The target was a nucleotidyltransferase from Cyanobacteriota.

Target sequence: MKLKDELQQRRDEILAVAQQHGAFNVRIFGSVARGEEREDSDIDFLIDYDLAKISSWFPVGLIQDLEQLLNRKVDVVTTKSLHYFIRDKVIAEAIEL

Starting minibinder sequence: HPRIFSEAEEAELRAMFREVLREYGELADYVDANGGDVDEGEYNAEYNRLDAAFAEVVRLMKEAAQ

The predicted pose of the binder on its target:
């Protein structure tokens, strides 16, 4: 089973962790979204956030909680922080949880 | 074992990070307002500065969480 399918099976847990940290619109992108992940590939999450609701340790607390939940290295990227020249490509490949 | 953060330390790190997020938003708005017609060198310089600032704040937060 591809990792993207495993992440969809656990979407409720992932979304609950994201919500605890003020994040929403949680998507995956990168090698996992393309089904090209290796065993040591990071899981790249694309998220939006509400600045009034982010946790004190955002984004580190979110990353650490997701890594603990998923037992895998996680990176978190916000839509506003995407480099302009890759933004459309990342959004087009992103998979909504 | 993680260290306990003081309220003052959390507030300072949160303020630093919020400023980086605000600046990312401003850069994104600037590029979008110009339809992507911006000086790529100036854009890349500012983007790289913000990316480095983001990484530094994350590093400080991880050190403090140890």
């Amino acid at each position: 089973m591809k990792l993207k399918d495993e992440l969809q099976q656990r979407r409720d847990e992932i979304l609950a962790v994201a919500q605890q940290h003020g994040a929403f619109n949680v998507r995956i992108f990168g090698s996992v979204a393309r089904g090209e992940e290796r065993e040591d590939s990071d899981i790249d999450f694309l998220i939006d956030y509400d600045l009034a609701k982010i946790s004190s340790w955002f984004p580190v607390g979110l990353i650490q909680d997701l890594e603990q939940l998923l037992n895998r290295k996680v990176d978190v990227v916000t839509t506003k922080s995407l480099h302009y020249f890759i933004r459309d490509k990342v959004i087009a490949e992103a998979i909504e949880l | 074992h993680p260290r306990i953060f003081s309220e003052a330390e959390e507030a300072e790190l949160r303020a630093m990070f919020r400023e980086v997020l605000r600046e990312y938003g401003e850069l994104a708005d600037y590029v979008d307002a110009n339809g992507g017609d911006v000086d790529e060198g100036e854009y890349n310089a500012e983007y790289n500065r913000l990316d480095a600032a983001f990484a530094e704040v994350v590093r400080l937060m991880k050190e403090a969480a140890q």

All structures here were computed, and every effect on binding is a prediction drawn from them, not a measurement.

The first variant carried Y43S/A65N in helix 2 of the binder. Y43 had packed against target H83 and Y84 and hydrogen-bonded to the Y84 backbone, while A65 had grazed target Q64. Against the starting sequence, the pair was predicted to make a poorer binder. No reliable bound arrangement emerged, so contacts could not explain the loss.

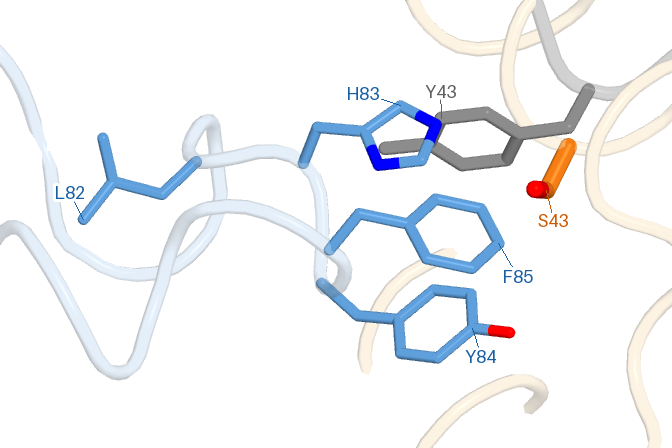
Y43S is shown beside target H83 and Y84, with the old side chain gray, the new one orange and target residues blue. In every panel, a dashed line is a polar contact in that particular model; the text goes by what most predictions agree on, which may be fewer bonds.

L21F/Y43Q replaced the same tyrosine along with L21, which had rested on target Y49. With these mutations, the binder was expected to bind far worse than the parent sequence, the best design so far. The model could not place it with confidence, and neither mutation could be singled out.

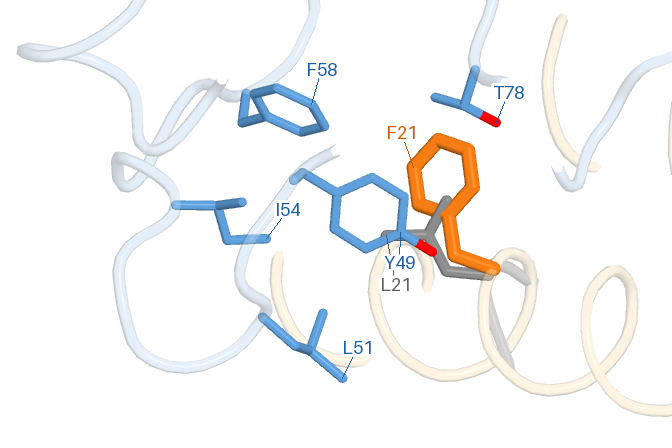
L21F is overlaid on the parent's pose near target Y49, L51 and F58.

Y43A alone removed the ring that had lain against target H83 and Y84. The predicted verdict for binding was essentially no change. A43 and binder N44 now touched target F85, and binder G35 and Y47 formed hydrogen bonds to target Y84, while those from N44 to target H83 and Y47 to target S81 disappeared. This rearrangement may have compensated for the missing ring.

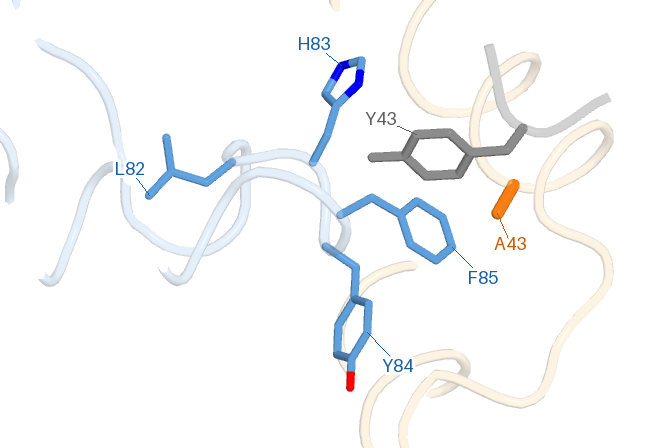
Y43A is shown with target H83, Y84 and F85.

E10V/F54P changed E10, which had packed against target W57, and F54, which had brushed target P59. Binding was computed for the pair, which hurt it, and no dependable pose was found. Proline lacks the amide hydrogen needed within a helix and may have distorted helix 2, although its effect was not isolated.

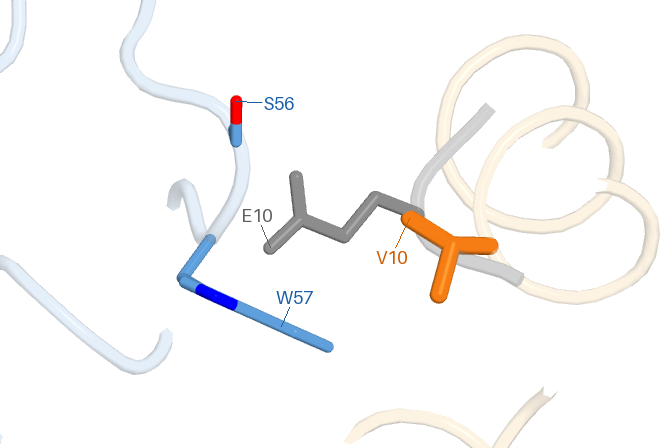
E10V is overlaid on the parent's pose near target S56 and W57.

Y24Q replaced a helix 1 tyrosine that had leaned on target S81. The variant was predicted to be the stronger binder and became the parent sequence. Q24 still touched S81, so the contacts offered no clear explanation. A flexible amide may have suited this small polar neighbor better than a bulky ring did.

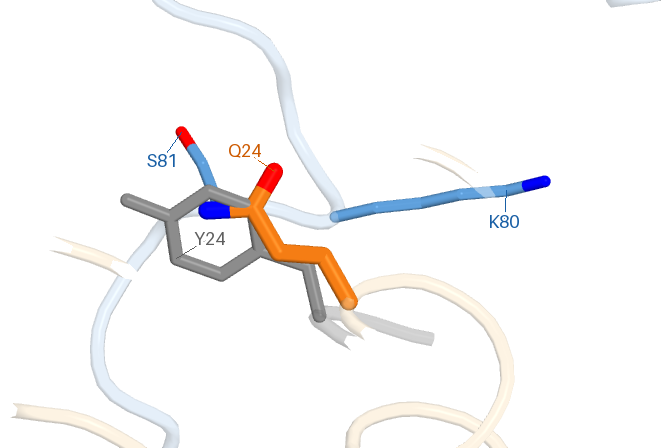
Y24Q is shown with target K80 and S81.

E10K reversed the charge of the helix 1 residue lying against target W57. Relative to the parent sequence, it was predicted to make a better binder, and it was carried forward. K10 kept the W57 contact. Lysine can lay its methylene groups along an indole ring and offer a positive charge to the electron-rich face, which may explain its advantage over glutamate.

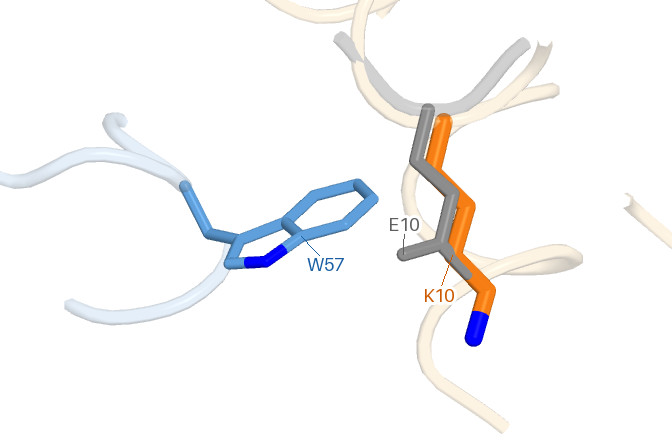
E10K is shown beside target W57.

Y47D replaced a helix 2 tyrosine that had packed against target H83 and hydrogen-bonded to the backbone of target S81. With this mutation, the binder was expected to bind worse. D47 still reached H83 but lost the hydrogen bond, and binder R18 lost its bond to the backbone of target I54. The cost of partly burying a carboxylate may have contributed.

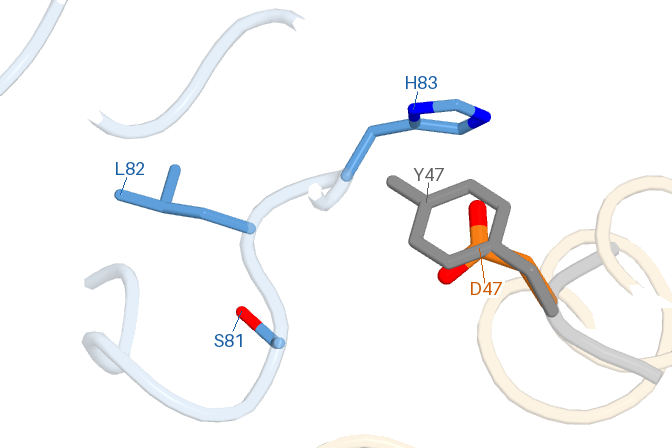
Y47D is shown with target S81, L82 and H83.

F17M/V31I altered two hydrophobic residues in helix 1. F17 had contacted target F58 and P59, and V31 had contacted target Y84. The predicted verdict was improvement, and both mutations entered the parent sequence. M17 retained only P59, which binder F54 now also packed against, while I31 reached target F85 as well as Y84. Flexible methionine may have eased packing around the proline, and the larger isoleucine may have filled space beside the aromatic pair, but their contributions were not separated.

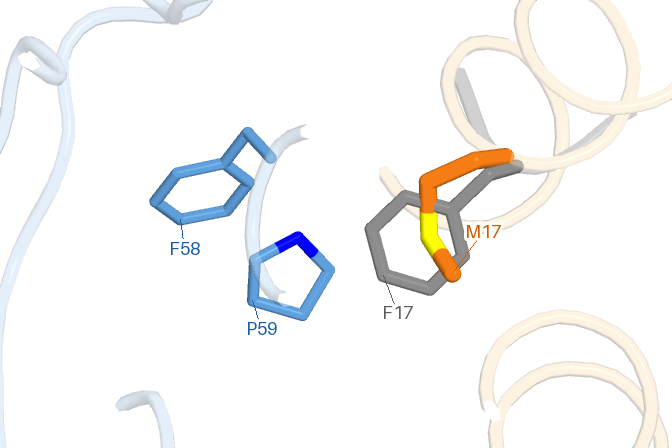
F17M is shown with target F58 and P59.

G25E/G35D added acidic side chains at G25 in helix 1, which had skimmed target K80, and G35 in the loop, which had skimmed target Y84. In the calculation, the pair neither helped nor hurt binding appreciably, and it was not kept. E25 hydrogen-bonded to target Y49 and packed against Y49 and K80, binder D29 formed a salt bridge with K80, and D35 remained peripheral. The new polar contacts may only have repaid the cost of displacing water.

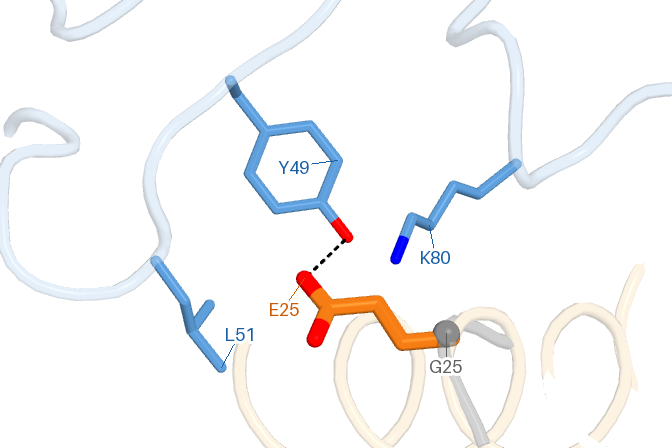
G25E is shown with target Y49, L51 and K80.

M17Y/I31W placed large aromatic rings where M17 had met target P59 and I31 had met target Y84 and F85. This variant was predicted to be much the weaker binder. Y17 left P59, packed against target S56, W57 and F58, and hydrogen-bonded to the backbone of target S55, S56 and F58. W31 kept only Y84. Binder Q24, G36 and E40 lost their contacts with target S81, Y84 and F85, respectively. One or both rings probably shifted the binder, gaining local bonds at the expense of the wider fit.

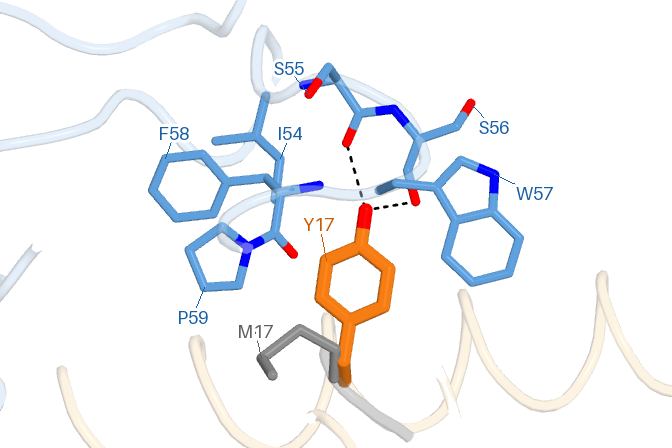
M17Y is shown beside the target segment from I54 to P59.

Y43S was next made alone, removing the ring that packed against target H83 and Y84. Against the parent sequence, it was predicted to leave a poorer binder. S43 made no lasting target contact, and the hydrogen bond from this position to the Y84 backbone was gone. Binder I31 also lost target F85, and binder G36 and Y47 lost hydrogen bonds to target Y84 and S81. Alanine had been tolerated in the starting sequence, so the harm may have come from the lack of compensating contacts here.

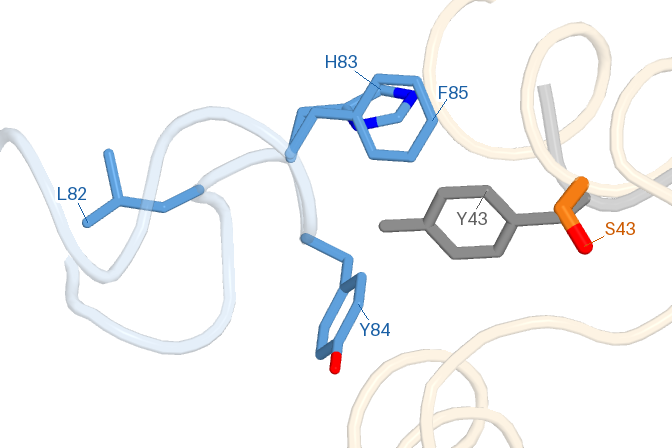
Y43S is shown with target L82, H83, Y84 and F85.

E40Q neutralized a helix 2 residue that had rested against target F85. With this mutation, the binder was expected to bind about equally well, and the parent sequence was retained. Q40 made the same contact, suggesting that the packing depended on the similar shape of the two side chains more than on charge.

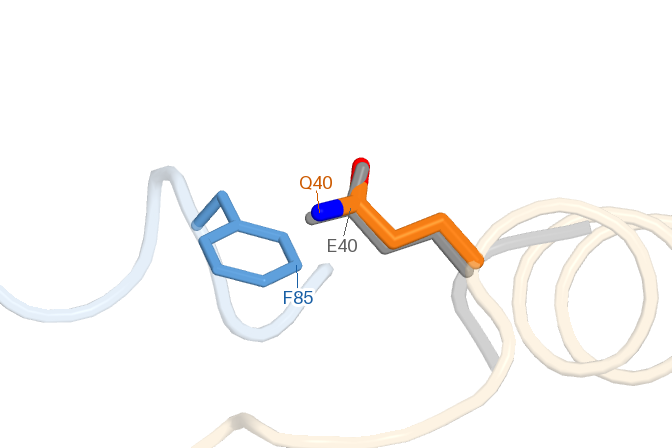
E40Q is shown beside target F85.

M17E/N44Y replaced the methionine on target P59 and an asparagine that had hydrogen-bonded to target H83. The predicted verdict was severe impairment. E17 scarcely reached target F58 and P59, while Y44 exchanged the hydrogen bond for packing against target H83 and F85. Among other shifts, binder R18 moved its hydrogen bond from the backbone of target L51 to that of S55, and binder Q24 left target S81. A charge beside a hydrophobic patch was a plausible cause, though the change at position 44 could also have mattered.

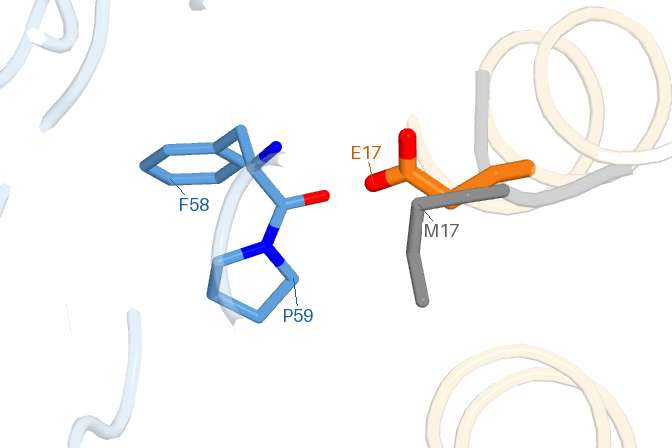
M17E is shown with target F58 and P59.

D32N removed the charge from a helix 1 aspartate that had formed a salt bridge with target R87. When binding was computed, the mutation made little difference, and it was not adopted. N32 hydrogen-bonded to R87, and the backbone of binder G35 gained a bond to target Y84. A neutral polar partner apparently sufficed for this arginine.

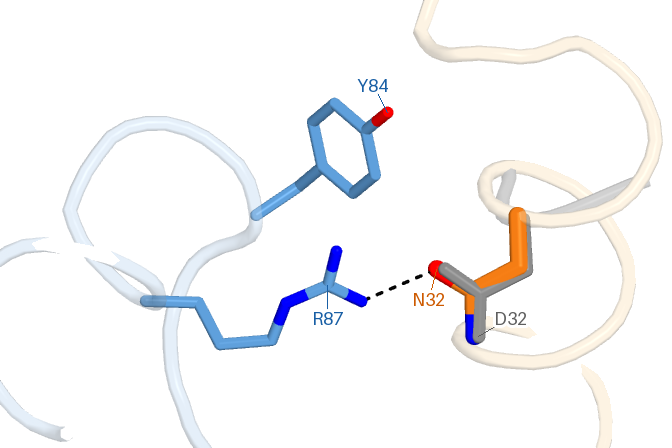
D32N is shown with target Y84 and R87.

R14T/Y43L shortened an arginine that had lain along target S56 and W57 and replaced the tyrosine at target H83 and Y84. Built from the parent sequence, this variant was predicted to be the weaker binder. T14 only grazed its former partners, and L43 only grazed Y84. Binder Y47 and V58 gained some packing, but binder I31, G36 and Y47 lost the same contacts as with Y43S. That resemblance implicated position 43 without excluding a cost at position 14.

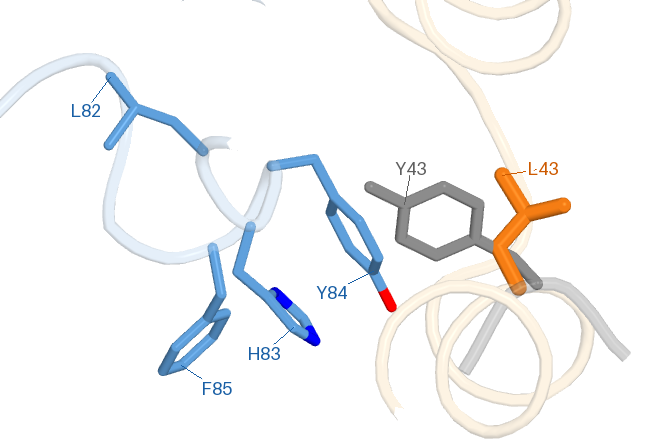
Y43L is shown with target H83, Y84 and F85.

Q24T/I31M changed the glutamine on target S81 and the isoleucine on target Y84 and F85. The pair was predicted to leave the binder essentially unchanged, and the parent sequence stood. T24 touched target K80 as well as S81, and M31 kept both aromatic partners. Binder Y43 gained target F85, while binder Y47 lost its hydrogen bond to S81. Both mutated sites seemed to accept side chains of similar character, although opposing effects could have canceled.

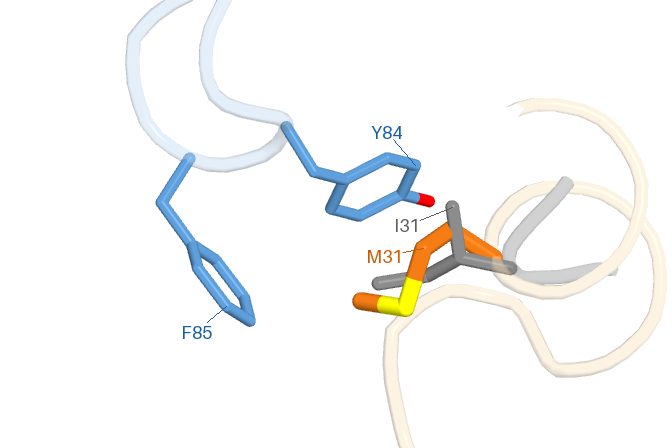
I31M is shown with target Y84 and F85.

V58T put a hydroxyl in place of a methyl group on a helix 2 valine that had packed against target P59. With this mutation, the binder was expected to bind about as well as before, and valine was retained. T58 made only glancing contact with target P59 and V60, suggesting that close packing here contributed little.

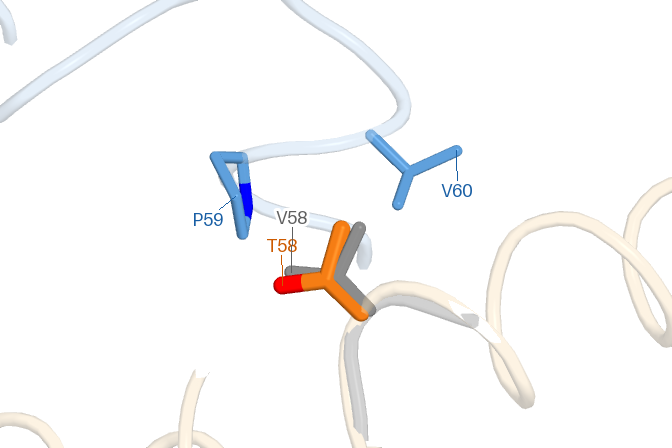
V58T is shown with target P59 and V60.

Y47T removed the tyrosine that had contacted target L82 and H83 and hydrogen-bonded to the backbone of target S81. The predicted verdict was no appreciable change, and the mutation was not kept. T47 retained only H83, and binder Q24 lost its contact with S81. Because the ring and its hydrogen bond appeared dispensable, the earlier penalty for Y47D more likely reflected aspartate itself, perhaps its charge.

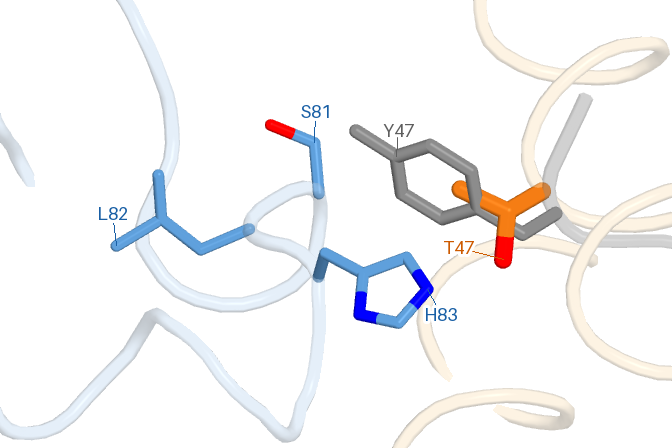
Y47T is shown with target S81, L82 and H83.

V58I enlarged the valine resting on target P59. In the calculation, it neither helped nor hurt binding noticeably, so the parent sequence stood. I58 reached target V60 as well as P59, and binder R22 gained target L51, but binder M61 lost V60. The extra carbon seemed mainly to redistribute packing.

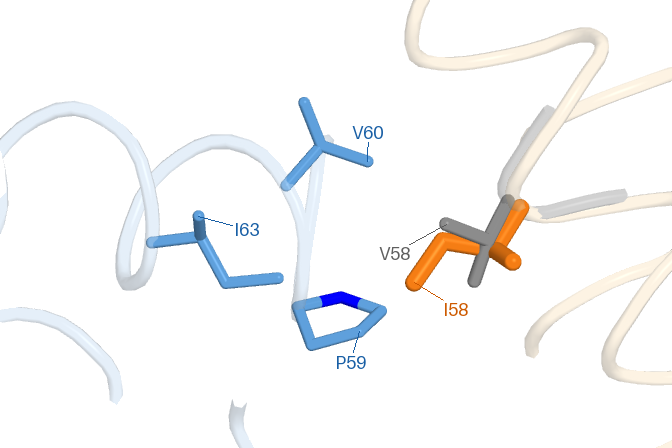
V58I is shown with target P59, V60 and I63.

The best design of the series carried E10K/F17M/Y24Q/V31I. It was predicted to bind far better than the starting sequence, and its interface was modeled with confidence.

Final sequence: HPRIFSEAEKAELRAMMREVLREQGELADYIDANGGDVDEGEYNAEYNRLDAAFAEVVRLMKEAAQ

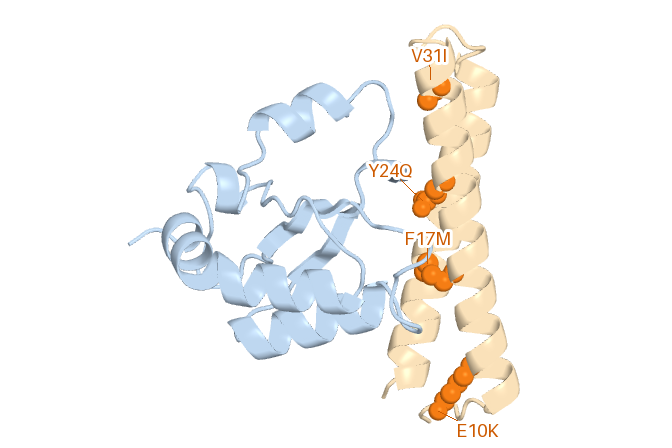
The final complex is shown with the target pale blue, the binder pale orange and side chains that differ from the start as orange spheres.

The predictions favored a binder that fitted two target regions at once. Around target S56 to V60, they preferred lysine to glutamate at binder position 10, which lay against W57 together with binder R14, M61 and A64. Beside target P59, they favored a flexible hydrophobic methionine at position 17, as part of a pair with isoleucine at position 31. Around target K80 to R87, they favored a modest polar residue such as glutamine at position 24, a medium-sized hydrophobic residue at position 31 spanning Y84 and F85, and retention of tyrosine at position 43, although alanine was tolerated there in the starting sequence. Binder positions 32 and 40 did not need their charges, position 47 accepted threonine, and position 58 accepted threonine or isoleucine.

The predictions disfavored serine at binder position 43 and aspartate at position 47. On the less direct evidence of double mutants, they also argued against tyrosine or glutamate at position 17, tryptophan at position 31, and proline within helix 2. Added hydrogen bonds did not reliably improve predicted binding, and the favored mutations instead adjusted the size, flexibility or charge of side chains already in contact with the target.